The surface this binder covers is a patchwork of helix, strand and loop, where greasy side chains lie among lysines, arginines and a few acids. It belongs to a putative pre-16S rRNA nuclease from Candidatus Paceibacterota, and a helical minibinder of 72 residues meets it mainly with its second and third helices.

The target: MNKLSTLGIDYGVKRIGVAVSYHSLAEPLKIIPHGNAVFADLQRIIDEHSVGYLVFGISDGEMAEKTRIFAEKLKLITGLPIAFIDEAYSSKQVHAKMKIKRGPRRSQQKPIDHFVAAELLQEWLDSKLLQEERYA

The starting binder: SSEEAEEFVEESRDYLENGELDEEELRDAMYEASFFMEEMRDEGKVTPELEEELDEIRLEAFEKALEARAAQ

Predicted structure:
């Protein structure tokens, strides 16, 4: 199979948000716990979706360092290439939109990490497509 | 509740059918349908019928978003 999917990852200390894209449009997939089984869970997702590329959202400070450490471990385990994209602005936009649309009846405690992952993956895909158009 | 779910489904279908939505609005609709199904599952309120209806909404929003991208 020459065309593989791309996985978007929103790293967190408690949870990992996951999104996937087979072509040009990212879809939120799931949230997995960041616990003892996290790499096994990610490997299962990678196998199930025929993932060939990993995209991590990255911000700054200590969280960025933790993200890089986690990404390098996943790269060693899976052998897959990794890219990083600056997520600070996109993450704030998703949180704001989901908070507004959730309204007062919906629990604001429910995590949205996989929607954040979808947005950062989409931003990366859009930048890749623009790059291809420059060289076509 | 079942009534809340029926209202969401009806409003979402109307939104997708009658709006001239851009890609971002269509992706937002896809996210909202996904999130609503997750909430219903968490509350134990999903039936096979509701799951099918929400999946259809999510898929319609996704397909329209993909079409909007292709038109650029």
């Amino acid at each position: 199979m020459n065309k593989l999917s791309t996985l978007g990852i929103d790293y967190g200390v408690k949870r990992i948000g996951v999104a996937v894209s087979y072509h040009s449009l990212a879809e939120p997939l799931k949230i997995i716990p960041h616990g003892n089984a996290v790499f096994a869970d990610l490997q299962r997702i990678i196998d199930e979706h025929s993932v060939g590329y990993l995209v991590f959202g990255i911000s700054d400070g200590e969280m960025a360092e933790k993200t890089r450490i986690f990404a390098e471990k996943l790269k060693l385990i899976t052998g897959l290439p990794i890219a990083f994209i600056d997520e600070a602005y996109s993450s704030k936009q998703v949180h704001a939109k989901m908070k507004i649309k959730r309204g007062p009846r919906r629990s604001q405690q429910k995590p949205i990490d996989h929607f954040v992952a979808a947005e950062l993956l989409q931003e990366w895909l859009d930048s890749k497509l623009l790059q291809e158009e420059r060289y076509a | 509740s079942s009534e809340e779910a029926e209202e969401f489904v009806e409003e979402s279908r109307d939104y997708l059918e009658n709006g001239e939505l851009d890609e971002e609005e269509l992706r937002d609709a896809m996210y909202e349908a996904s999130f609503f199904m997750e909430e219903m599952r968490d509350e134990g309120k999903v039936t096979p019928e509701l799951e099918e209806e929400l999946d259809e909404i999510r898929l319609e929003a996704f397909e329209k978003a993909l079409e909007a991208r292709a038109a650029q």

Every structure and outcome here is a computer prediction, not a measurement. Each round makes one or two swaps in the template, the best binder so far, and is judged against it.

Hypothetically, would E4→D and L66→Y make this binder worse at binding the target or better?

Result: Worse, as predicted. In the binder's first helix, the shorter aspartate loses the salt bridge E4 makes with the target's R105. In the third, tyrosine trades leucine's contact with the target's L25 for one with H23. Either change could be the cost, and the starting binder remains the template.

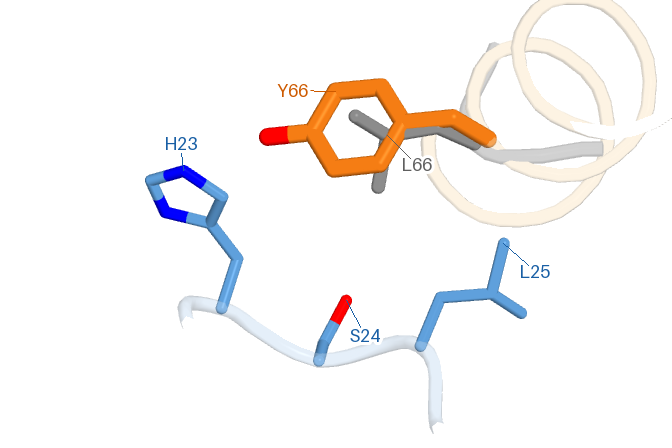
L66→Y beside the target's H23, S24 and L25, with the old side chain gray, the new one orange and target residues blue. Throughout, dashed lines are the polar contacts of just the one model drawn; some don't hold up in repeat predictions, and the text doesn't count them.

Had the second helix carried E38→R, would the binder hold the target more firmly?

Result: No, far less firmly, with no reliable placement predicted. The binder's E38 forms a salt bridge with the target's K110 and a hydrogen bond to H114. Arginine probably replaces that attraction to the lysine with repulsion.

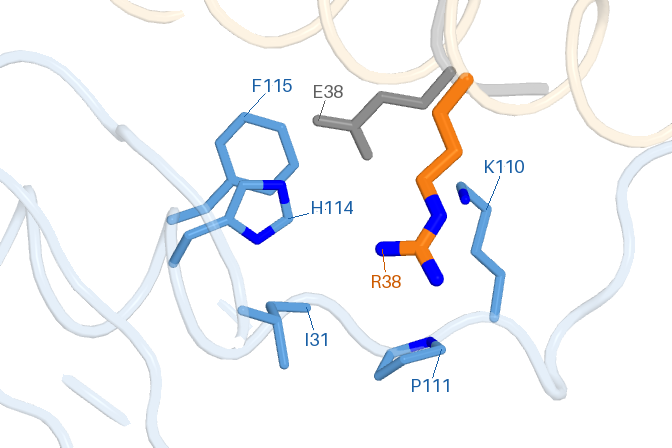
E38→R, overlaid on the template's pose, near the target's K110, H114 and F115.

Does binding survive E32→Y intact?

Result: Yes, predicted binding is about unchanged. The second-helix glutamate only grazes the target's M98, whereas tyrosine lies against M98 and K101 and hydrogen-bonds to the backbone of K97. Elsewhere, the binder's E39 gains a salt bridge to R102 while its E4 loses the one to R105. Gains and losses may cancel, and the swap is not kept.

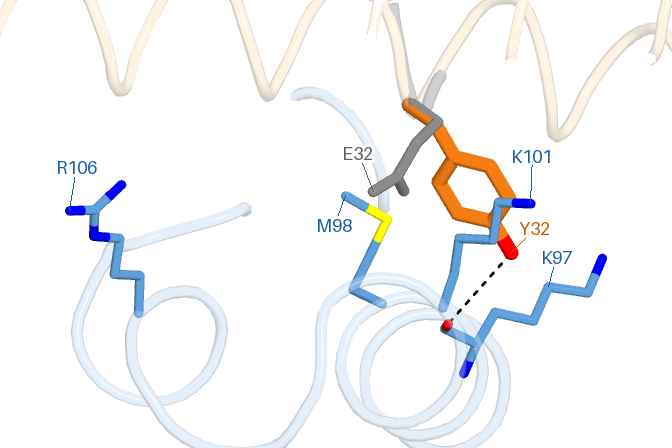
E32→Y with the target's K97, M98 and K101.

If the binder carried R27→F and L66→I, would its binding get stronger?

Result: No, it is predicted to weaken greatly, leaving no dependable pose. In the template's second helix, R27 rests against the target's L25 and Q122 and pairs with E119, a charge pairing phenylalanine cannot make. Isoleucine also reshapes a side chain that touches L25, so the blame cannot be assigned.

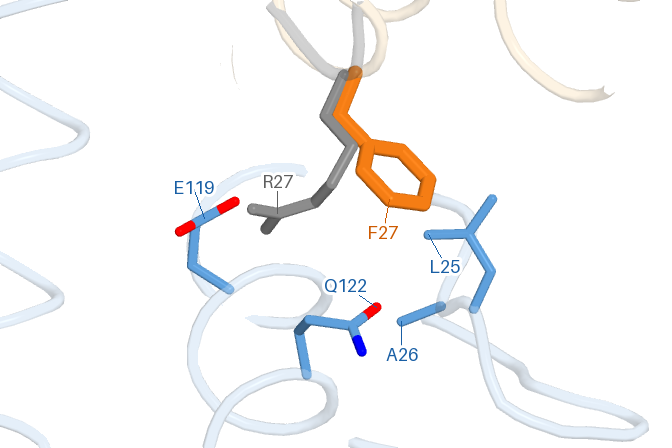
R27→F, overlaid on the template's pose, near the target's L25, E119 and Q122.

Would F35→A with V46→L make binding worse or better?

Result: Far worse in the prediction, which cannot place the binder with any certainty. The binder's F35, midway along the second helix, nestles among the target's M98, K110, I112 and F115, a space alanine is too small to fill. V46 sits in a loop without lasting target contact, making the lost ring the likelier cause.

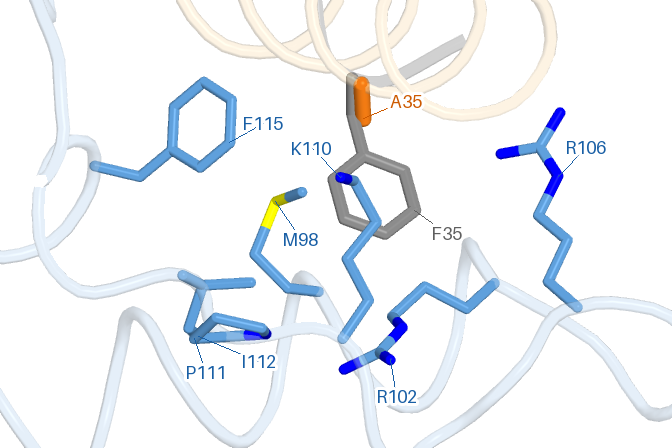
F35→A, overlaid on the template's pose, among the target's M98, K110, I112 and F115.

With Y31→H and F36→Q, would the binder hold on more firmly?

Result: No, the modelled hold is much looser and the pose uncertain. One turn from F35, the binder's Y31 spans the target's P28, M98, F115 and A118 and hydrogen-bonds to E119. Histidine is smaller and more polar, plausibly a poor match for that greasy patch. F36 has no regular target contact, but its swap may matter too.

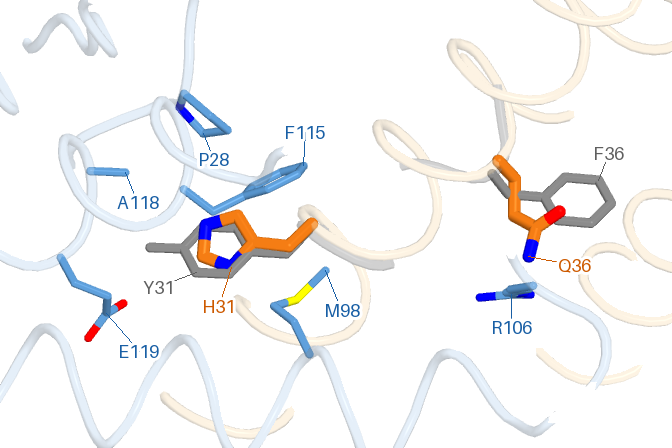
Y31→H and F36→Q, overlaid on the template's pose, with the target's P28, M98, F115 and E119.

Does binding come through F36→I intact?

Result: No, predicted binding weakens. Isoleucine just brushes the target's R102, while the binder's Y31 loses its hydrogen bond to E119 and its E38 stops resting against K110. Since the original phenylalanine makes no lasting contact, the effect may be indirect, perhaps through how the second helix sits.

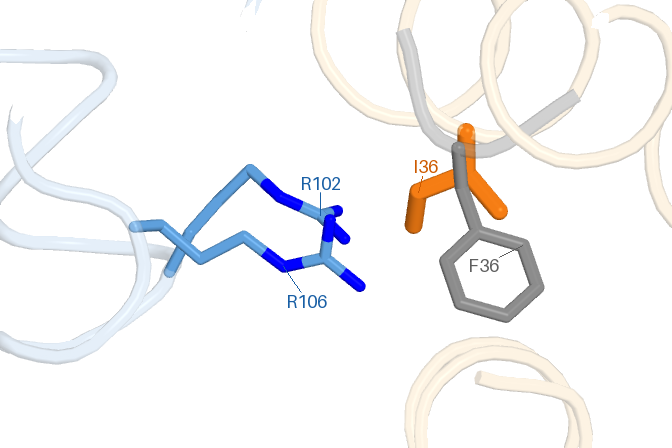
F36→I near the target's R102 and R106.

Would E23→M and E38→K strengthen binding?

Result: No, the computed binding falls sharply and no trustworthy pose emerges. The binder's E23, early in the second helix, hardly reaches the target's L25. Lysine at 38, like arginine before it, would face the target's K110 with a like charge, the probable trouble, though the methionine is not tested alone.

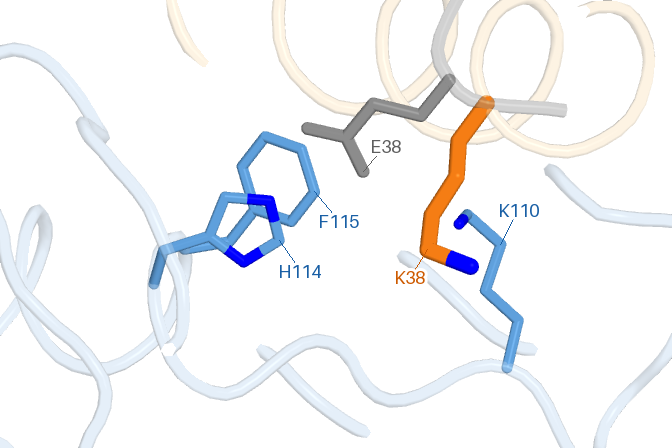
E38→K, overlaid on the template's pose, near the target's K110, H114 and F115.

Hypothetically, would F35→Q leave the binder worse off or better?

Result: Much worse off, with no settled pose predicted. Glutamine has more bulk than alanine, but offers a polar amide where the target's M98, I112 and F115 meet a hydrophobic ring. This lone swap shows that position 35 matters, probably for its broad, nonpolar surface.

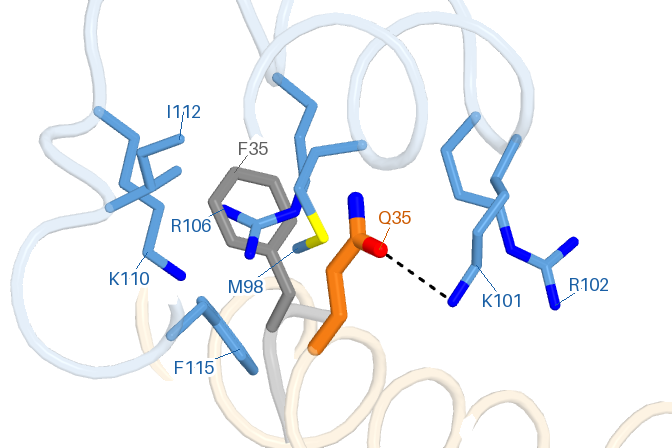
F35→Q among the target's M98, K110, I112 and F115.

Had the third helix carried F62→I, would the binder grip more firmly?

Result: Yes, more firmly by prediction, and this becomes the template. Isoleucine touches the target's L25 and E27, just as phenylalanine does. A compact, branched side chain may fit there more comfortably, but the contacts themselves do not explain the gain.

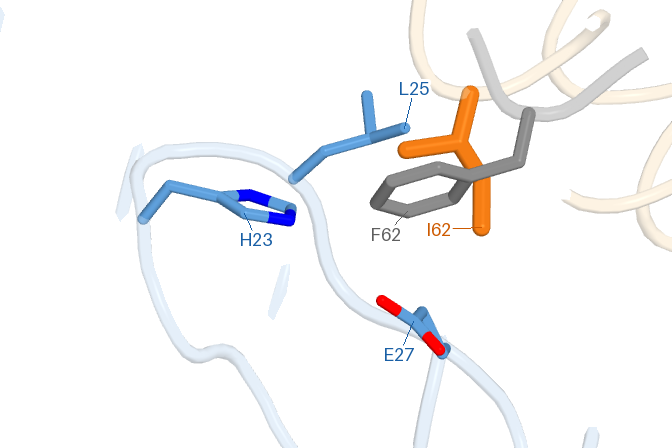
F62→I beside the target's H23, L25 and E27.

Does binding survive Y31→F together with E38→R?

Result: No, it is predicted to weaken drastically, and the binder finds no convincing position. Phenylalanine keeps the ring but lacks the hydroxyl for bonding to the target's E119. Arginine at 38 is very damaging by itself in the earlier template, so we learn little about the hydroxyl's worth.

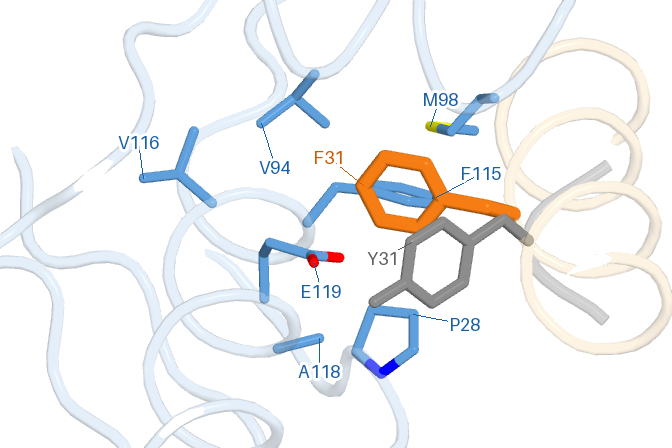
Y31→F, overlaid on the template's pose, with the target's P28, M98, F115 and E119.

If the binder carried E24→R and Y31→W, would it bind more strongly?

Result: No, modelled binding is far weaker. The second-helix E24 only skims the target's K97. Arginine brings a like charge near that lysine and pairs with E119, while the binder's R27 loses its own bridge to E119. Tryptophan still touches the target's F115, A118 and E119, but gives up P28, M98 and the hydrogen bond. Both swaps may contribute.

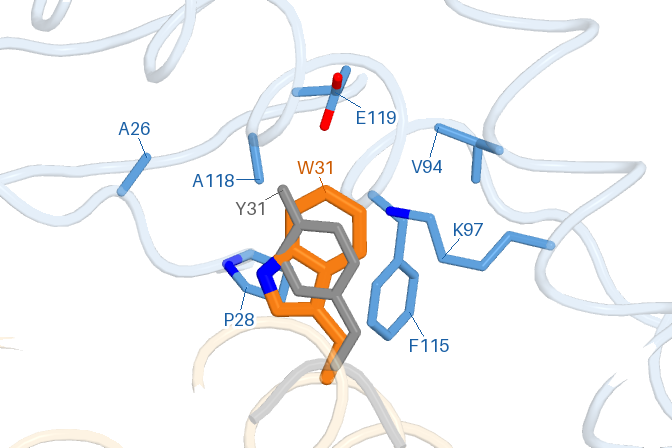
Y31→W with the target's P28, F115, A118 and E119.

Would E39→D and R58→K make for a worse binder or a better one?

Result: A far worse one, says the prediction. At second-helix position 39, the acid switches partners from the target's R106 to K110. In the third helix, lysine scarcely reaches the target's E27, with which arginine forms a salt bridge. The binder's R27 also slips off L25, and its F35 off K110. The broken bridge to E27 is a plausible culprit, though it is not isolated.

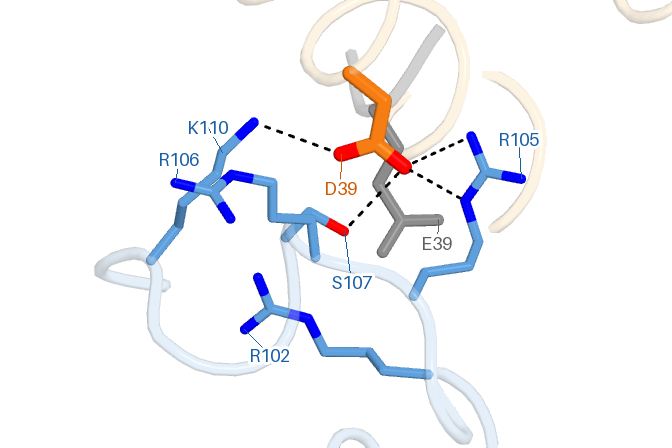
E39→D near the target's R102, R106 and K110.

With R69→N, would the binder hold the target more firmly?

Result: No, much less firmly as computed, with no credible pose. Near the end of the third helix, the binder's R69 hydrogen-bonds to the target's S24 and forms a salt bridge with D126. Short, neutral asparagine cannot supply the charge and probably lacks the reach, which suggests this edge contact is an anchor.

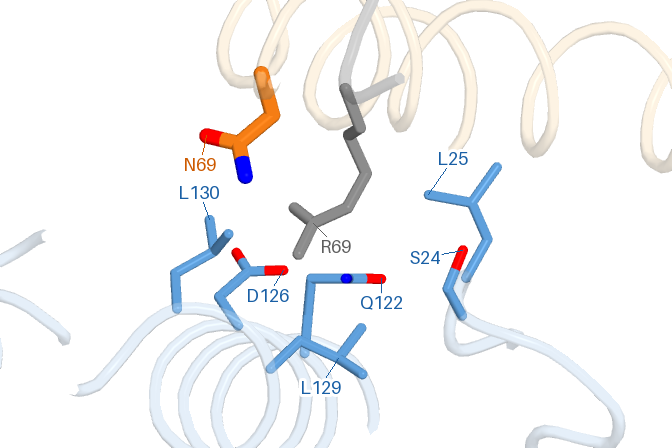
R69→N near the target's S24, L25 and D126.

Does binding survive E32→F with E39→D intact?

Result: Yes, it is predicted to improve, and both swaps enter the template. Where E32 touches the target's I100, phenylalanine lies across K97, M98 and K101, whose carbon chains suit a ring. The acid at 39, previously paired only with the target's R106, now bridges R102, R106 and K110. Neither swap earns sole credit: tyrosine at 32 makes no difference earlier, and D39 fares badly alongside K58.

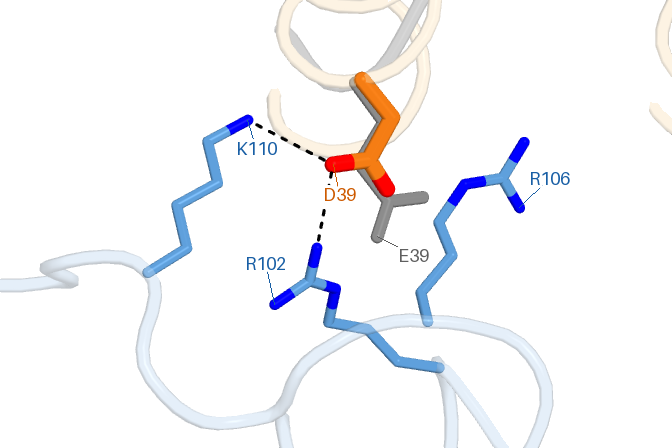
E39→D among the target's R102, R106 and K110.

If the binder carried M30→R and F32→E, would its binding get stronger?

Result: No, predicted binding drops steeply and the pose shifts. The second-helix M30 rests against the target's E27 and P28. Arginine gains a salt bridge to E27 and a hydrogen bond to the backbone of A26, but leaves P28. Glutamate at 32 returns to the target's I100, abandoning K97, M98 and K101. The new polar bonds apparently cannot make up for the lost packing, and neither swap is kept.

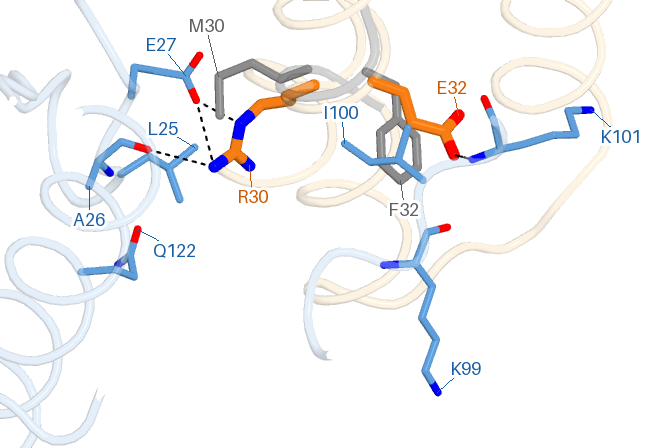
M30→R and F32→E with the target's A26, E27, I100 and K101.

The best design therefore carries E32→F, E39→D and F62→I. It is predicted to bind far better than the start, with a confidently modelled interface.

Its sequence: SSEEAEEFVEESRDYLENGELDEEELRDAMYFASFFMEDMRDEGKVTPELEEELDEIRLEAIEKALEARAAQ

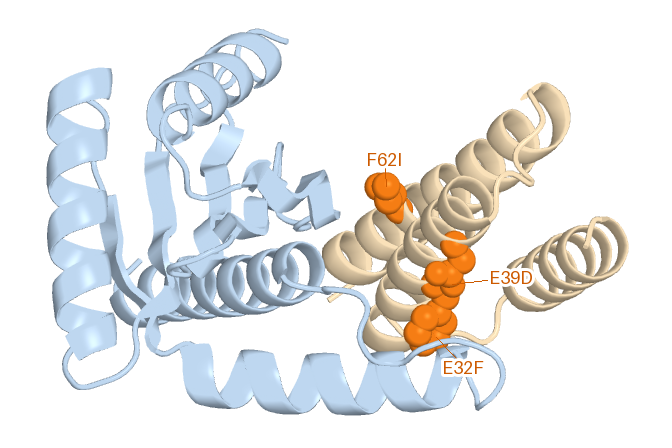
The whole final complex, with the target pale blue, the binder pale orange and the changed side chains as orange spheres.

So what does this target want? The predictions favor a hydrophobic center, with the binder's F35 against the target's M98, I112 and F115. Beside it, Y31 covers P28 and F115 and bonds to E119, although its replacements are only tested in pairs. They favor acids at binder positions 38 and 39 facing the target's R102, R106 and K110, with D39 succeeding in the company of a ring at 32. Arginines at binder positions 27, 58 and 69 meet the target's E119, E27 and D126, the evidence being cleanest for 69. By the target's L25, isoleucine is preferred to phenylalanine at binder position 62.

The predictions argue against a positive charge at binder position 38, a small or polar residue at 35, and a short, neutral one at 69. They also caution against treating a residue such as the binder's F36 as free to change merely because it sits off the interface.